User: Which surface does this minibinder cover on its target, a nuclease from Neisseriaceae?

Target: MKFRVQSCRRSVVSLTVALLSAACDWSLFGEPSAIRPSAEEQTVSCRIVGISDGDTLTCLTEQKRQIKVRLHGIDAPEKAQAYGQKAKQHLSDLVYGKTVMLDVTDTDRYGRTVAVVFSGSLNVNRQMVKDGYAWAYRRYGSTYEADETVAKSARKGLWWDTNPIDPAEFRQNERK

Starting binder: QEEYEEFPDQYKGMYEEFKKMLKKFGIDLSEEEAKKLFRKFLKFYMNNDDAPHPDDDAEFEELMRRFLRSLQ

Backbone model:
Amino acid sequence: MKFRVQSCRRSVVSLTVALLSAACDWSLFGEPSAIRPSAEEQTVSCRIVGISDGDTLTCLTEQKRQIKVRLHGIDAPEKAQAYGQKAKQHLSDLVYGKTVMLDVTDTDRYGRTVAVVFSGSLNVNRQMVKDGYAWAYRRYGSTYEADETVAKSARKGLWWDTNPIDPAEFRQNERK
Amino acid sequence: QEEYEEFPDQYKGMYEEFKKMLKKFGIDLSEEEAKKLFRKFLKFYMNNDDAPHPDDDAEFEELMRRFLRSLQ
């Protein structure tokens, strides 16, 4: 793309010059200034081909790329943690082998797509919390805190345990 | 083509973490060698059931140690 100073050629005369000098007036400045970005789609359709744990899965896109997806706003028990295998299985029961829609919100430091996962009309992230197989993860906002409160009150899933360990706490204890 | 292919832009942040960890391990590579090794690391990462938590650097370090052992 070349960028040059538009110095109207003073020495040159165009017989339509006054009107074509209007072309120099950058009335294109007053042109359709409104940027009309098409609605950017933040959605990806893909088939679930792997489940890593209760909040991480692998999806195969229509372009045949495998992507790792982290479910936005939730934190599931680690695989080695109590309820970790149950959370993984529950996510698998909800989505494995299905085509889902991802509402992409971010990319994390390890290149995973951070998204809300929809199986049809079902918000899978929310369902994991409602069923007691994931915690609401406050670092990403408060979207699922009410669902967690209800699941806890109903003693769903991991909330059946009287002293469930927050996955963040579990990870910190394992690092020592 | 005479240059190594890049990797998807979404993994550029992970590549920077990967290079920091190589330095921590005392592994000194040129940029081109590091990129080549990283592409192998990405294949390893994508083919395994690993899910390092983004807020836990120790899990990423362990993942890299497993990767490096797998090259032997």

Reply: It covers a largely basic patch, including the target's Lys68, Arg70, Arg112, Arg171 and Arg175 and a loop bearing Arg109 and Tyr110. All structures and binding effects here are computed rather than measured.

User: Binder Glu17 forms a salt bridge with target Arg109, and binder Glu59 sits near the like-charged target Glu78. What is the net effect of p.Glu17Ala with p.Glu59Leu?

Reply: A predicted net loss, so the starting design remains the baseline. The mutant cannot be placed reliably. Losing the salt bridge may contribute, but the mutations cannot be separated.

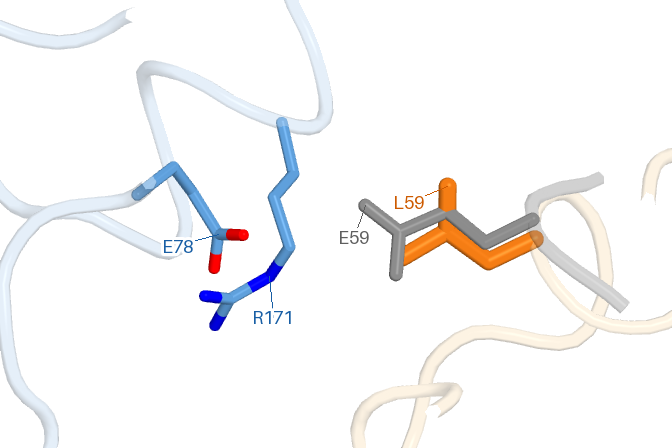
Binder p.Glu59Leu near target Glu78 and Arg171, with the old side chain gray, the new one orange and target residues blue. Dashes in these pictures mark polar contacts in a single prediction; only those that persist from model to model count as bonds in the text.

User: Met46 rests against target Gln66, Ile67 and Lys68. Pro52 lies against target Tyr110, its backbone hydrogen-bonded to target Arg112. Could p.Met46Leu with p.Pro52Asn weaken the interaction?

Reply: Yes, weakening is predicted. The binding geometry is uncertain, but branched leucine may fit differently, and asparagine gives up proline's rigidity.

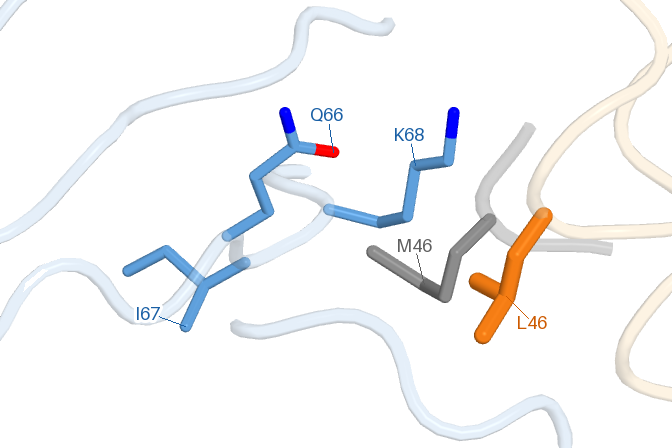
Binder p.Met46Leu beside target Gln66, Ile67 and Lys68.

User: Tyr45 leans on target Lys68, while Asp56 contacts target Arg171 and pairs with target Arg175. Is p.Tyr45Trp with p.Asp56Ser bad news?

Reply: Yes, predicted binding suffers. No dependable arrangement emerges. Serine cannot make a salt bridge, a plausible cost that leaves tryptophan's own effect unknown.

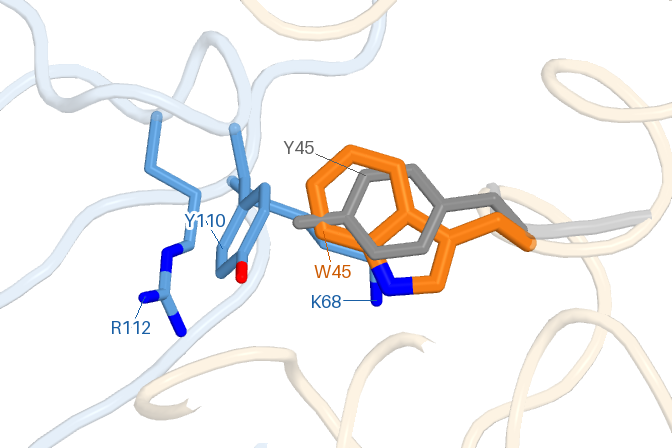
Binder p.Tyr45Trp overlaid on the earlier pose, with target Lys68, Tyr110 and Arg112.

User: Gln10 hydrogen-bonds to the backbone of target Gly111, and Phe60 touches target Tyr110. Briefly, what is expected of p.Gln10Val with p.Phe60Val?

Reply: Greatly diminished binding is expected. The mutant's position is unresolved, though valine offers neither glutamine's amide nor phenylalanine's broad ring.

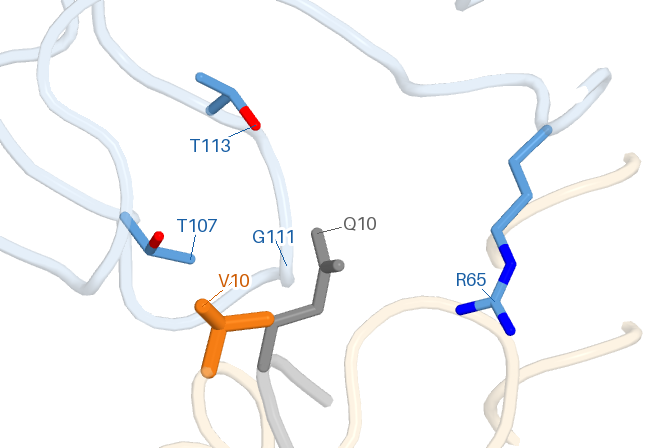
Binder p.Gln10Val near target Arg65, Thr107, Gly111 and Thr113.

User: Tyr45 contacts target Lys68, which Asp50 only grazes. What is the net effect of p.Tyr45Trp with p.Asp50Phe?

Reply: A large predicted gain, making this the baseline. Trp45 lies against target Lys68, Tyr110 and Arg112, with hydrogen bonds from its backbone to Lys68 and to the backbone of Tyr110. Phe50 still only skims Lys68. Binder Leu63 now reaches target Tyr110, while binder His53 loses its hydrogen bond to target Arg171. The larger indole plausibly fills this surface better, but neither mutation is isolated, and tryptophan did not rescue the p.Asp56Ser mutant.

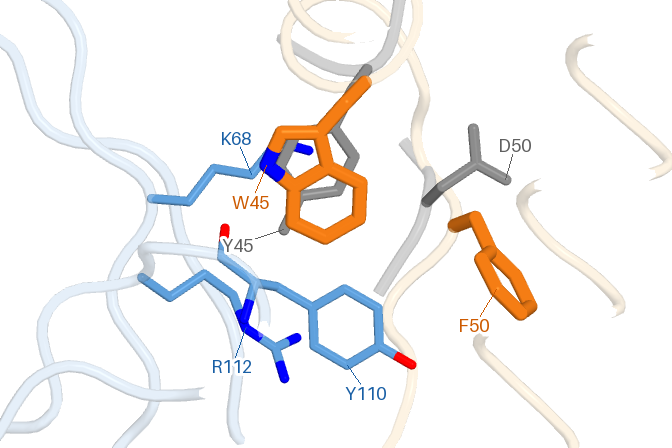
Binder p.Tyr45Trp and p.Asp50Phe with target Lys68, Tyr110 and Arg112.

User: Asp56 now pairs with target Arg171 and Arg175, and Glu59 remains near target Glu78. Could p.Asp56Val with p.Glu59Leu weaken the interaction?

Reply: Yes, a sharp weakening is predicted, with no trustworthy placement. Stripping the charge beside those arginines probably costs more than any relief from repulsion.

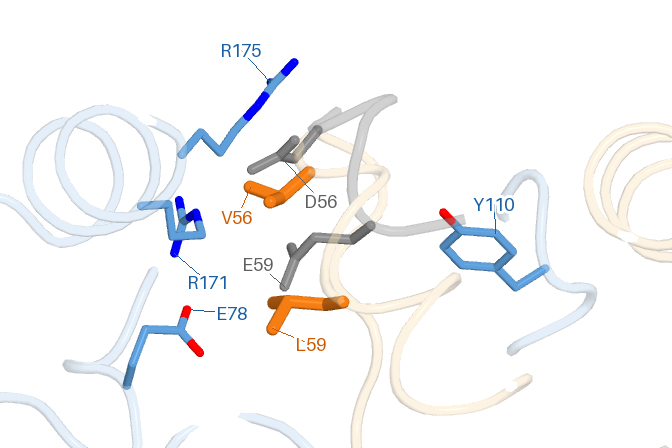
Binder p.Asp56Val and p.Glu59Leu with target Glu78, Tyr110, Arg171 and Arg175.

User: Gln10 bonds to the backbone of target Gly111, and Asn48 uses its own backbone to bond to target Lys68. Is p.Gln10Glu with p.Asn48Gln bad news?

Reply: Yes, predicted binding suffers badly. Gln48 keeps its bond and binder Asp55 gains contact with target Tyr137, but Glu10 merely brushes target Arg65, Thr107 and Gly111. Glutamate lacks glutamine's hydrogen-bond donor, which may explain the lost bond.

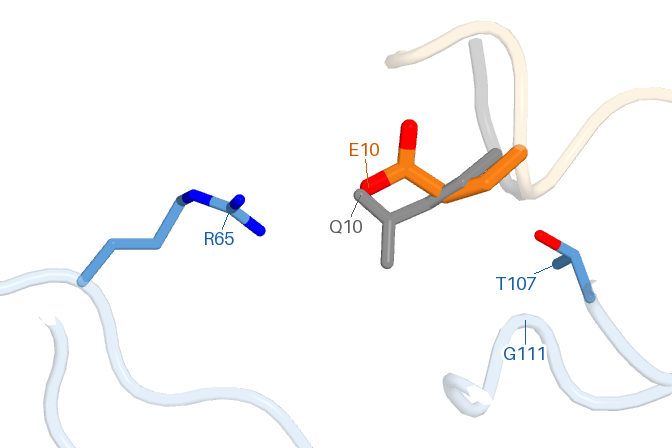
Binder p.Gln10Glu near target Arg65, Thr107 and Gly111.

User: Met14 and Pro52 touch target Tyr110, Pro52 also bonds to target Arg112, and Ala51 sits against target Thr56. What is expected of p.Met14Pro, p.Ala51Asp and p.Pro52Leu together?

Reply: Much weaker binding is expected. Pro14 touches target Arg109, Tyr110 and Gly111, and Leu52 retains the old contacts. Asp51 bonds to the backbone of target Lys79 but approaches the target's Asp53, Asp55 and Glu78. The backbones of binder Trp45 and Asn48 let go of target Lys68. Charge repulsion or a proline-strained first helix could contribute.

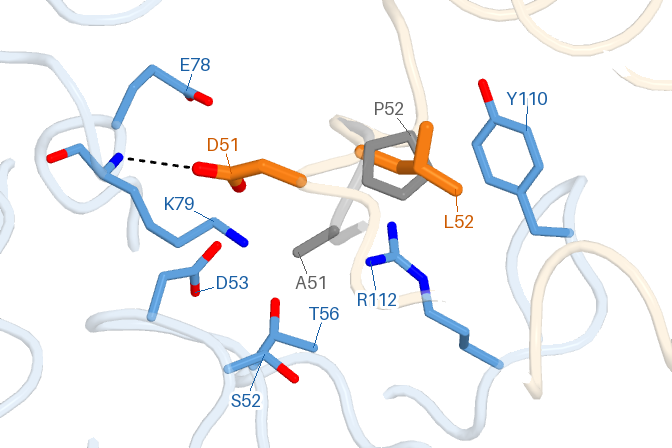
Binder p.Ala51Asp and p.Pro52Leu with target Asp53, Thr56, Glu78, Lys79, Tyr110 and Arg112.

User: Arg39 has no lasting contact, Trp45 spans target Lys68, Tyr110 and Arg112, and Glu59 neighbors target Glu78. What is the net effect of p.Arg39Asn, p.Trp45Met and p.Glu59Gly?

Reply: A large predicted loss. Met45 retains only target Tyr110, Gly59 scarcely reaches it, and Asn39 meets target Trp26, outside the main site. Binder Asn48 loses its bond to target Lys68. Flexible methionine probably cannot replace the broad indole.

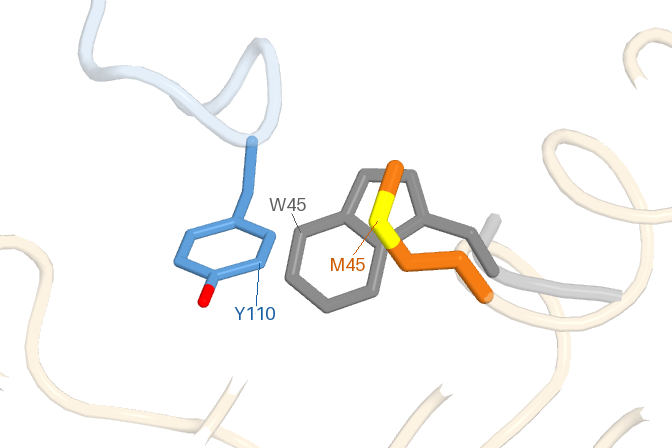
Binder p.Trp45Met beside target Tyr110, with the old binder overlaid on the new pose.

User: Glu17 and Asp57 both pair with target Arg109. Phe60 touches target Tyr110 and bonds to it through the backbone. Could p.Glu17Leu, p.Asp57Met and p.Phe60Ile weaken the interaction?

Reply: Yes, severely, the predictions say. The docking is too uncertain to read, but the arginine's acidic partners and an aromatic ring disappear together.

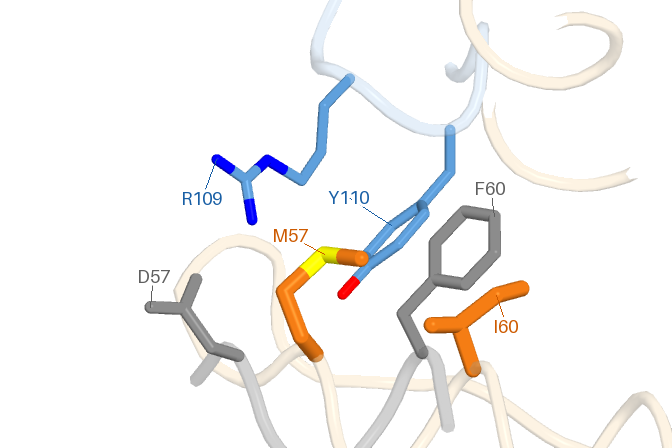
Binder p.Phe60Ile and p.Asp57Met with target Arg109 and Tyr110.

User: Gln10 bonds to target Gly111, and Asp56 pairs with target Arg171 and Arg175. Is p.Gln10Ser with p.Asp56Gly bad news?

Reply: Yes, predicted binding falls steeply. Ser10 only grazes target Thr107 and Gly111. Gly56 makes a backbone bond to target Tyr110, but the salt bridges vanish. Binder His53 and Pro54 release target Arg70, and Pro54 loses its bond to target Arg109, suggesting that Asp56 helps hold the loop in place.

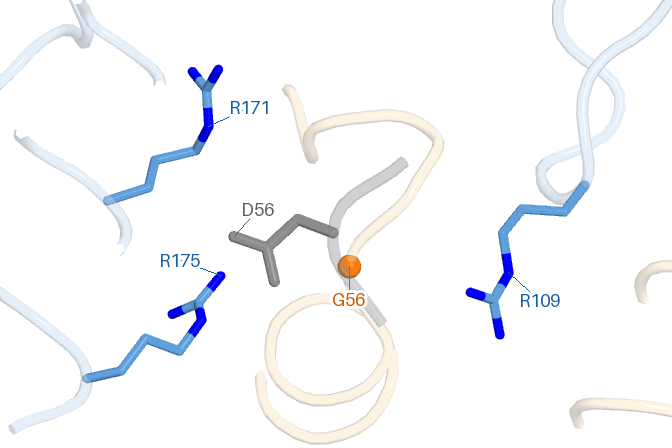
Binder p.Asp56Gly near target Arg109, Arg171 and Arg175.

User: Met14 touches target Tyr110, and Phe50 skims target Lys68. Binder Asp55 bonds to target Tyr137 and Tyr140 and pairs with target Arg139. What is expected of p.Met14Lys, p.Phe50Leu and p.Asp55Arg?

Reply: Strongly diminished binding is expected. No convincing complex emerges, but adding positive charge against a basic surface, particularly opposite target Arg139, is a plausible cause.

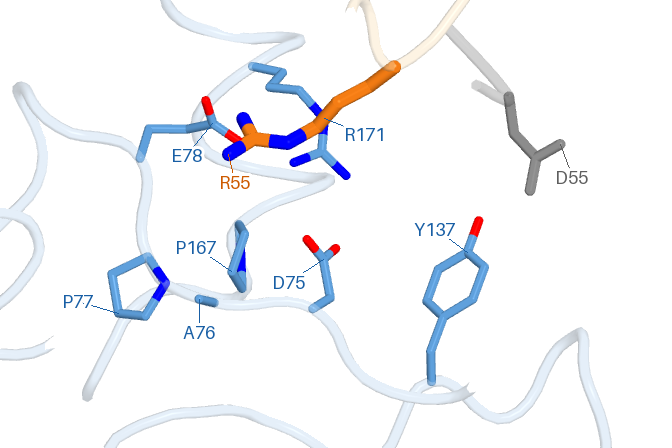
Binder p.Asp55Arg overlaid on the earlier pose, near target Asp75, Glu78, Tyr137 and Arg171.

User: Asp28 and Lys43 make no persistent contacts, and Glu59 lies near target Glu78. What is the net effect of p.Asp28Glu, p.Lys43Glu and p.Glu59Gly?

Reply: A predicted net gain, and this becomes the baseline. Glu28 and Glu43 stay clear of the target, while Gly59 lightly brushes target Tyr110 and Arg175. Relieving repulsion may help, as may the charge reversal at position 43. Neither is isolated, and earlier mutants lacking Glu59 fared worse alongside other changes.

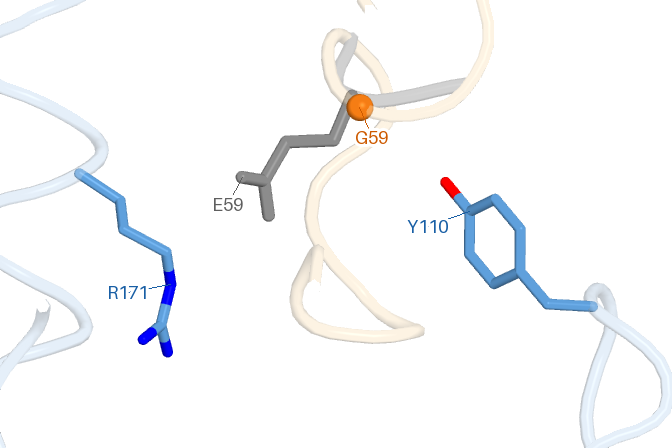
Binder p.Glu59Gly near target Tyr110 and Arg171.

User: Trp45 contacts target Lys68, Tyr110 and Arg112, and Pro52 shares the latter two. Could p.Trp45Met with p.Pro52Leu weaken the interaction?

Reply: Yes, a major weakening is predicted. The mutant finds no reliable position, perhaps because it loses both the indole's surface and the loop's stiffness.

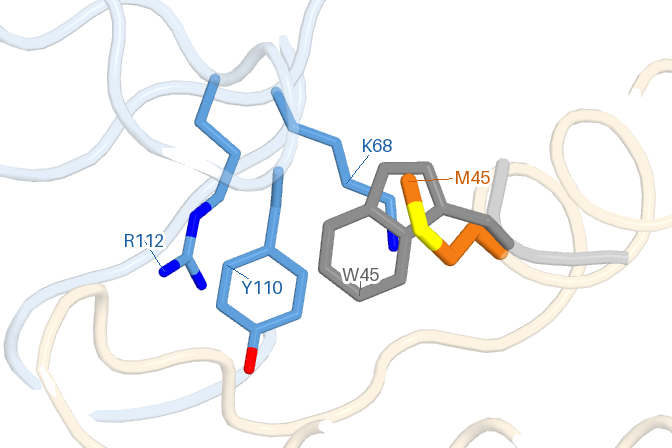
Binder p.Trp45Met overlaid on the earlier pose, with target Lys68, Tyr110 and Arg112.

User: Phe7 has no stable contact, Pro52 and Leu63 touch target Tyr110, and Pro52 bonds to target Arg112. Are p.Phe7Val, p.Pro52Leu and p.Leu63Phe bad news?

Reply: Yes, predicted binding drops heavily. The binder shifts, Val7 meets target Trp26, and Phe63 disengages. Leu52 keeps its contacts, but binder Tyr11 leaves target Tyr110, Trp45 loses its bond to that residue, and Glu17 releases target Arg109. Together, the changes may disturb how the helices surround this target loop.

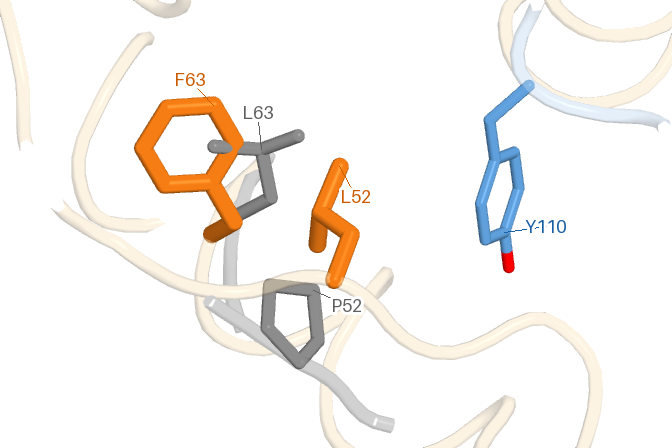
Binder p.Pro52Leu and p.Leu63Phe beside target Tyr110, with the old binder overlaid on the new pose.

User: Phe7 and Lys36 have no regular target partners, and Ala51 rests on target Thr56. What is expected of p.Phe7Val, p.Lys36Glu and p.Ala51Asp?

Reply: Far weaker binding is expected. The binder moves, with Val7 reaching target Trp26 and Glu36 target Leu19. Asp51 keeps target Thr56, bonds to target Ser52 and pairs with target Lys68. These added contacts do not explain the loss.

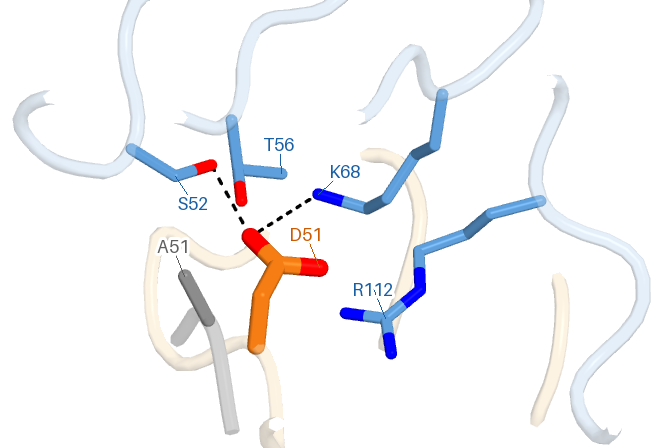
Binder p.Ala51Asp with target Ser52, Thr56, Lys68 and Arg112, the old binder overlaid on the new pose.

User: Pro52 engages target Tyr110 and Arg112. His53 bonds to target Arg70 and touches target Tyr137 and Arg171. Pro54 meets target Arg70, Asp108 and Arg109. What is the net effect of p.Pro52Leu, p.His53Met and p.Pro54Ile?

Reply: A large predicted loss, with the geometry left uncertain. Removing both prolines probably loosens the loop, and methionine poorly replaces histidine's hydrogen bonding.

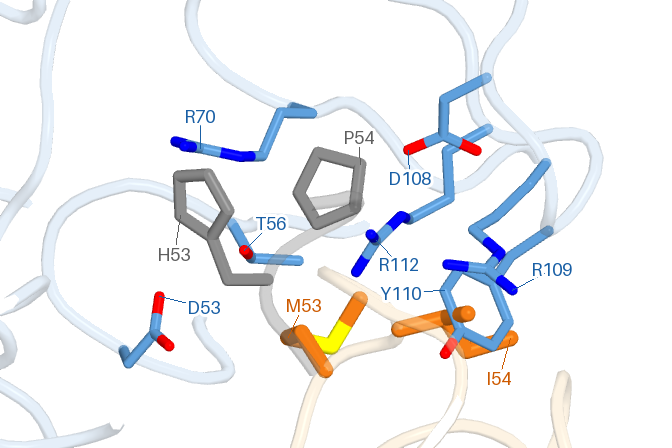
Binder p.Pro54Ile and p.His53Met overlaid on the earlier pose, near target Arg70, Asp108, Arg109, Tyr110 and Arg112.

User: Which design comes out best overall?

Reply: The baseline carrying p.Asp28Glu, p.Lys43Glu, p.Tyr45Trp, p.Asp50Phe and p.Glu59Gly. It is predicted to bind far better than the start, with a confidently modelled interface.

Final binder: QEEYEEFPDQYKGMYEEFKKMLKKFGIELSEEEAKKLFRKFLEFWMNNDFAPHPDDDAGFEELMRRFLRSLQ

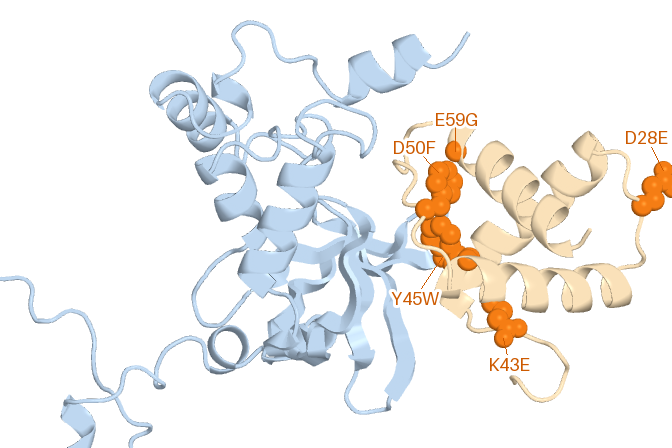
The final complex, with the target pale blue, the binder pale orange and side chains differing from the start as orange spheres.

User: What does this target want from a binder?

Reply: The predictions favor surrounding target Tyr110 with hydrophobic and aromatic side chains: binder Tyr11, Met14, Trp45, Pro52, Phe60 and Leu63, with Trp45 also covering target Lys68 and Arg112. They favor acids facing the target's arginines: binder Glu17 and Asp57 at Arg109, Asp55 at Arg139, and Asp56 at Arg175. The binder's Pro52, His53 and Pro54 appear to supply a rigid, hydrogen-bonding loop, and Gln10 an amide for the backbone of target Gly111.

They disfavor removing those acids or prolines, shrinking the aromatics, replacing small Ala51 with aspartate, or facing target arginines with positive charge. An acid near target Glu78 appears dispensable. Every mutant combines several changes, so each single-position preference remains an inference.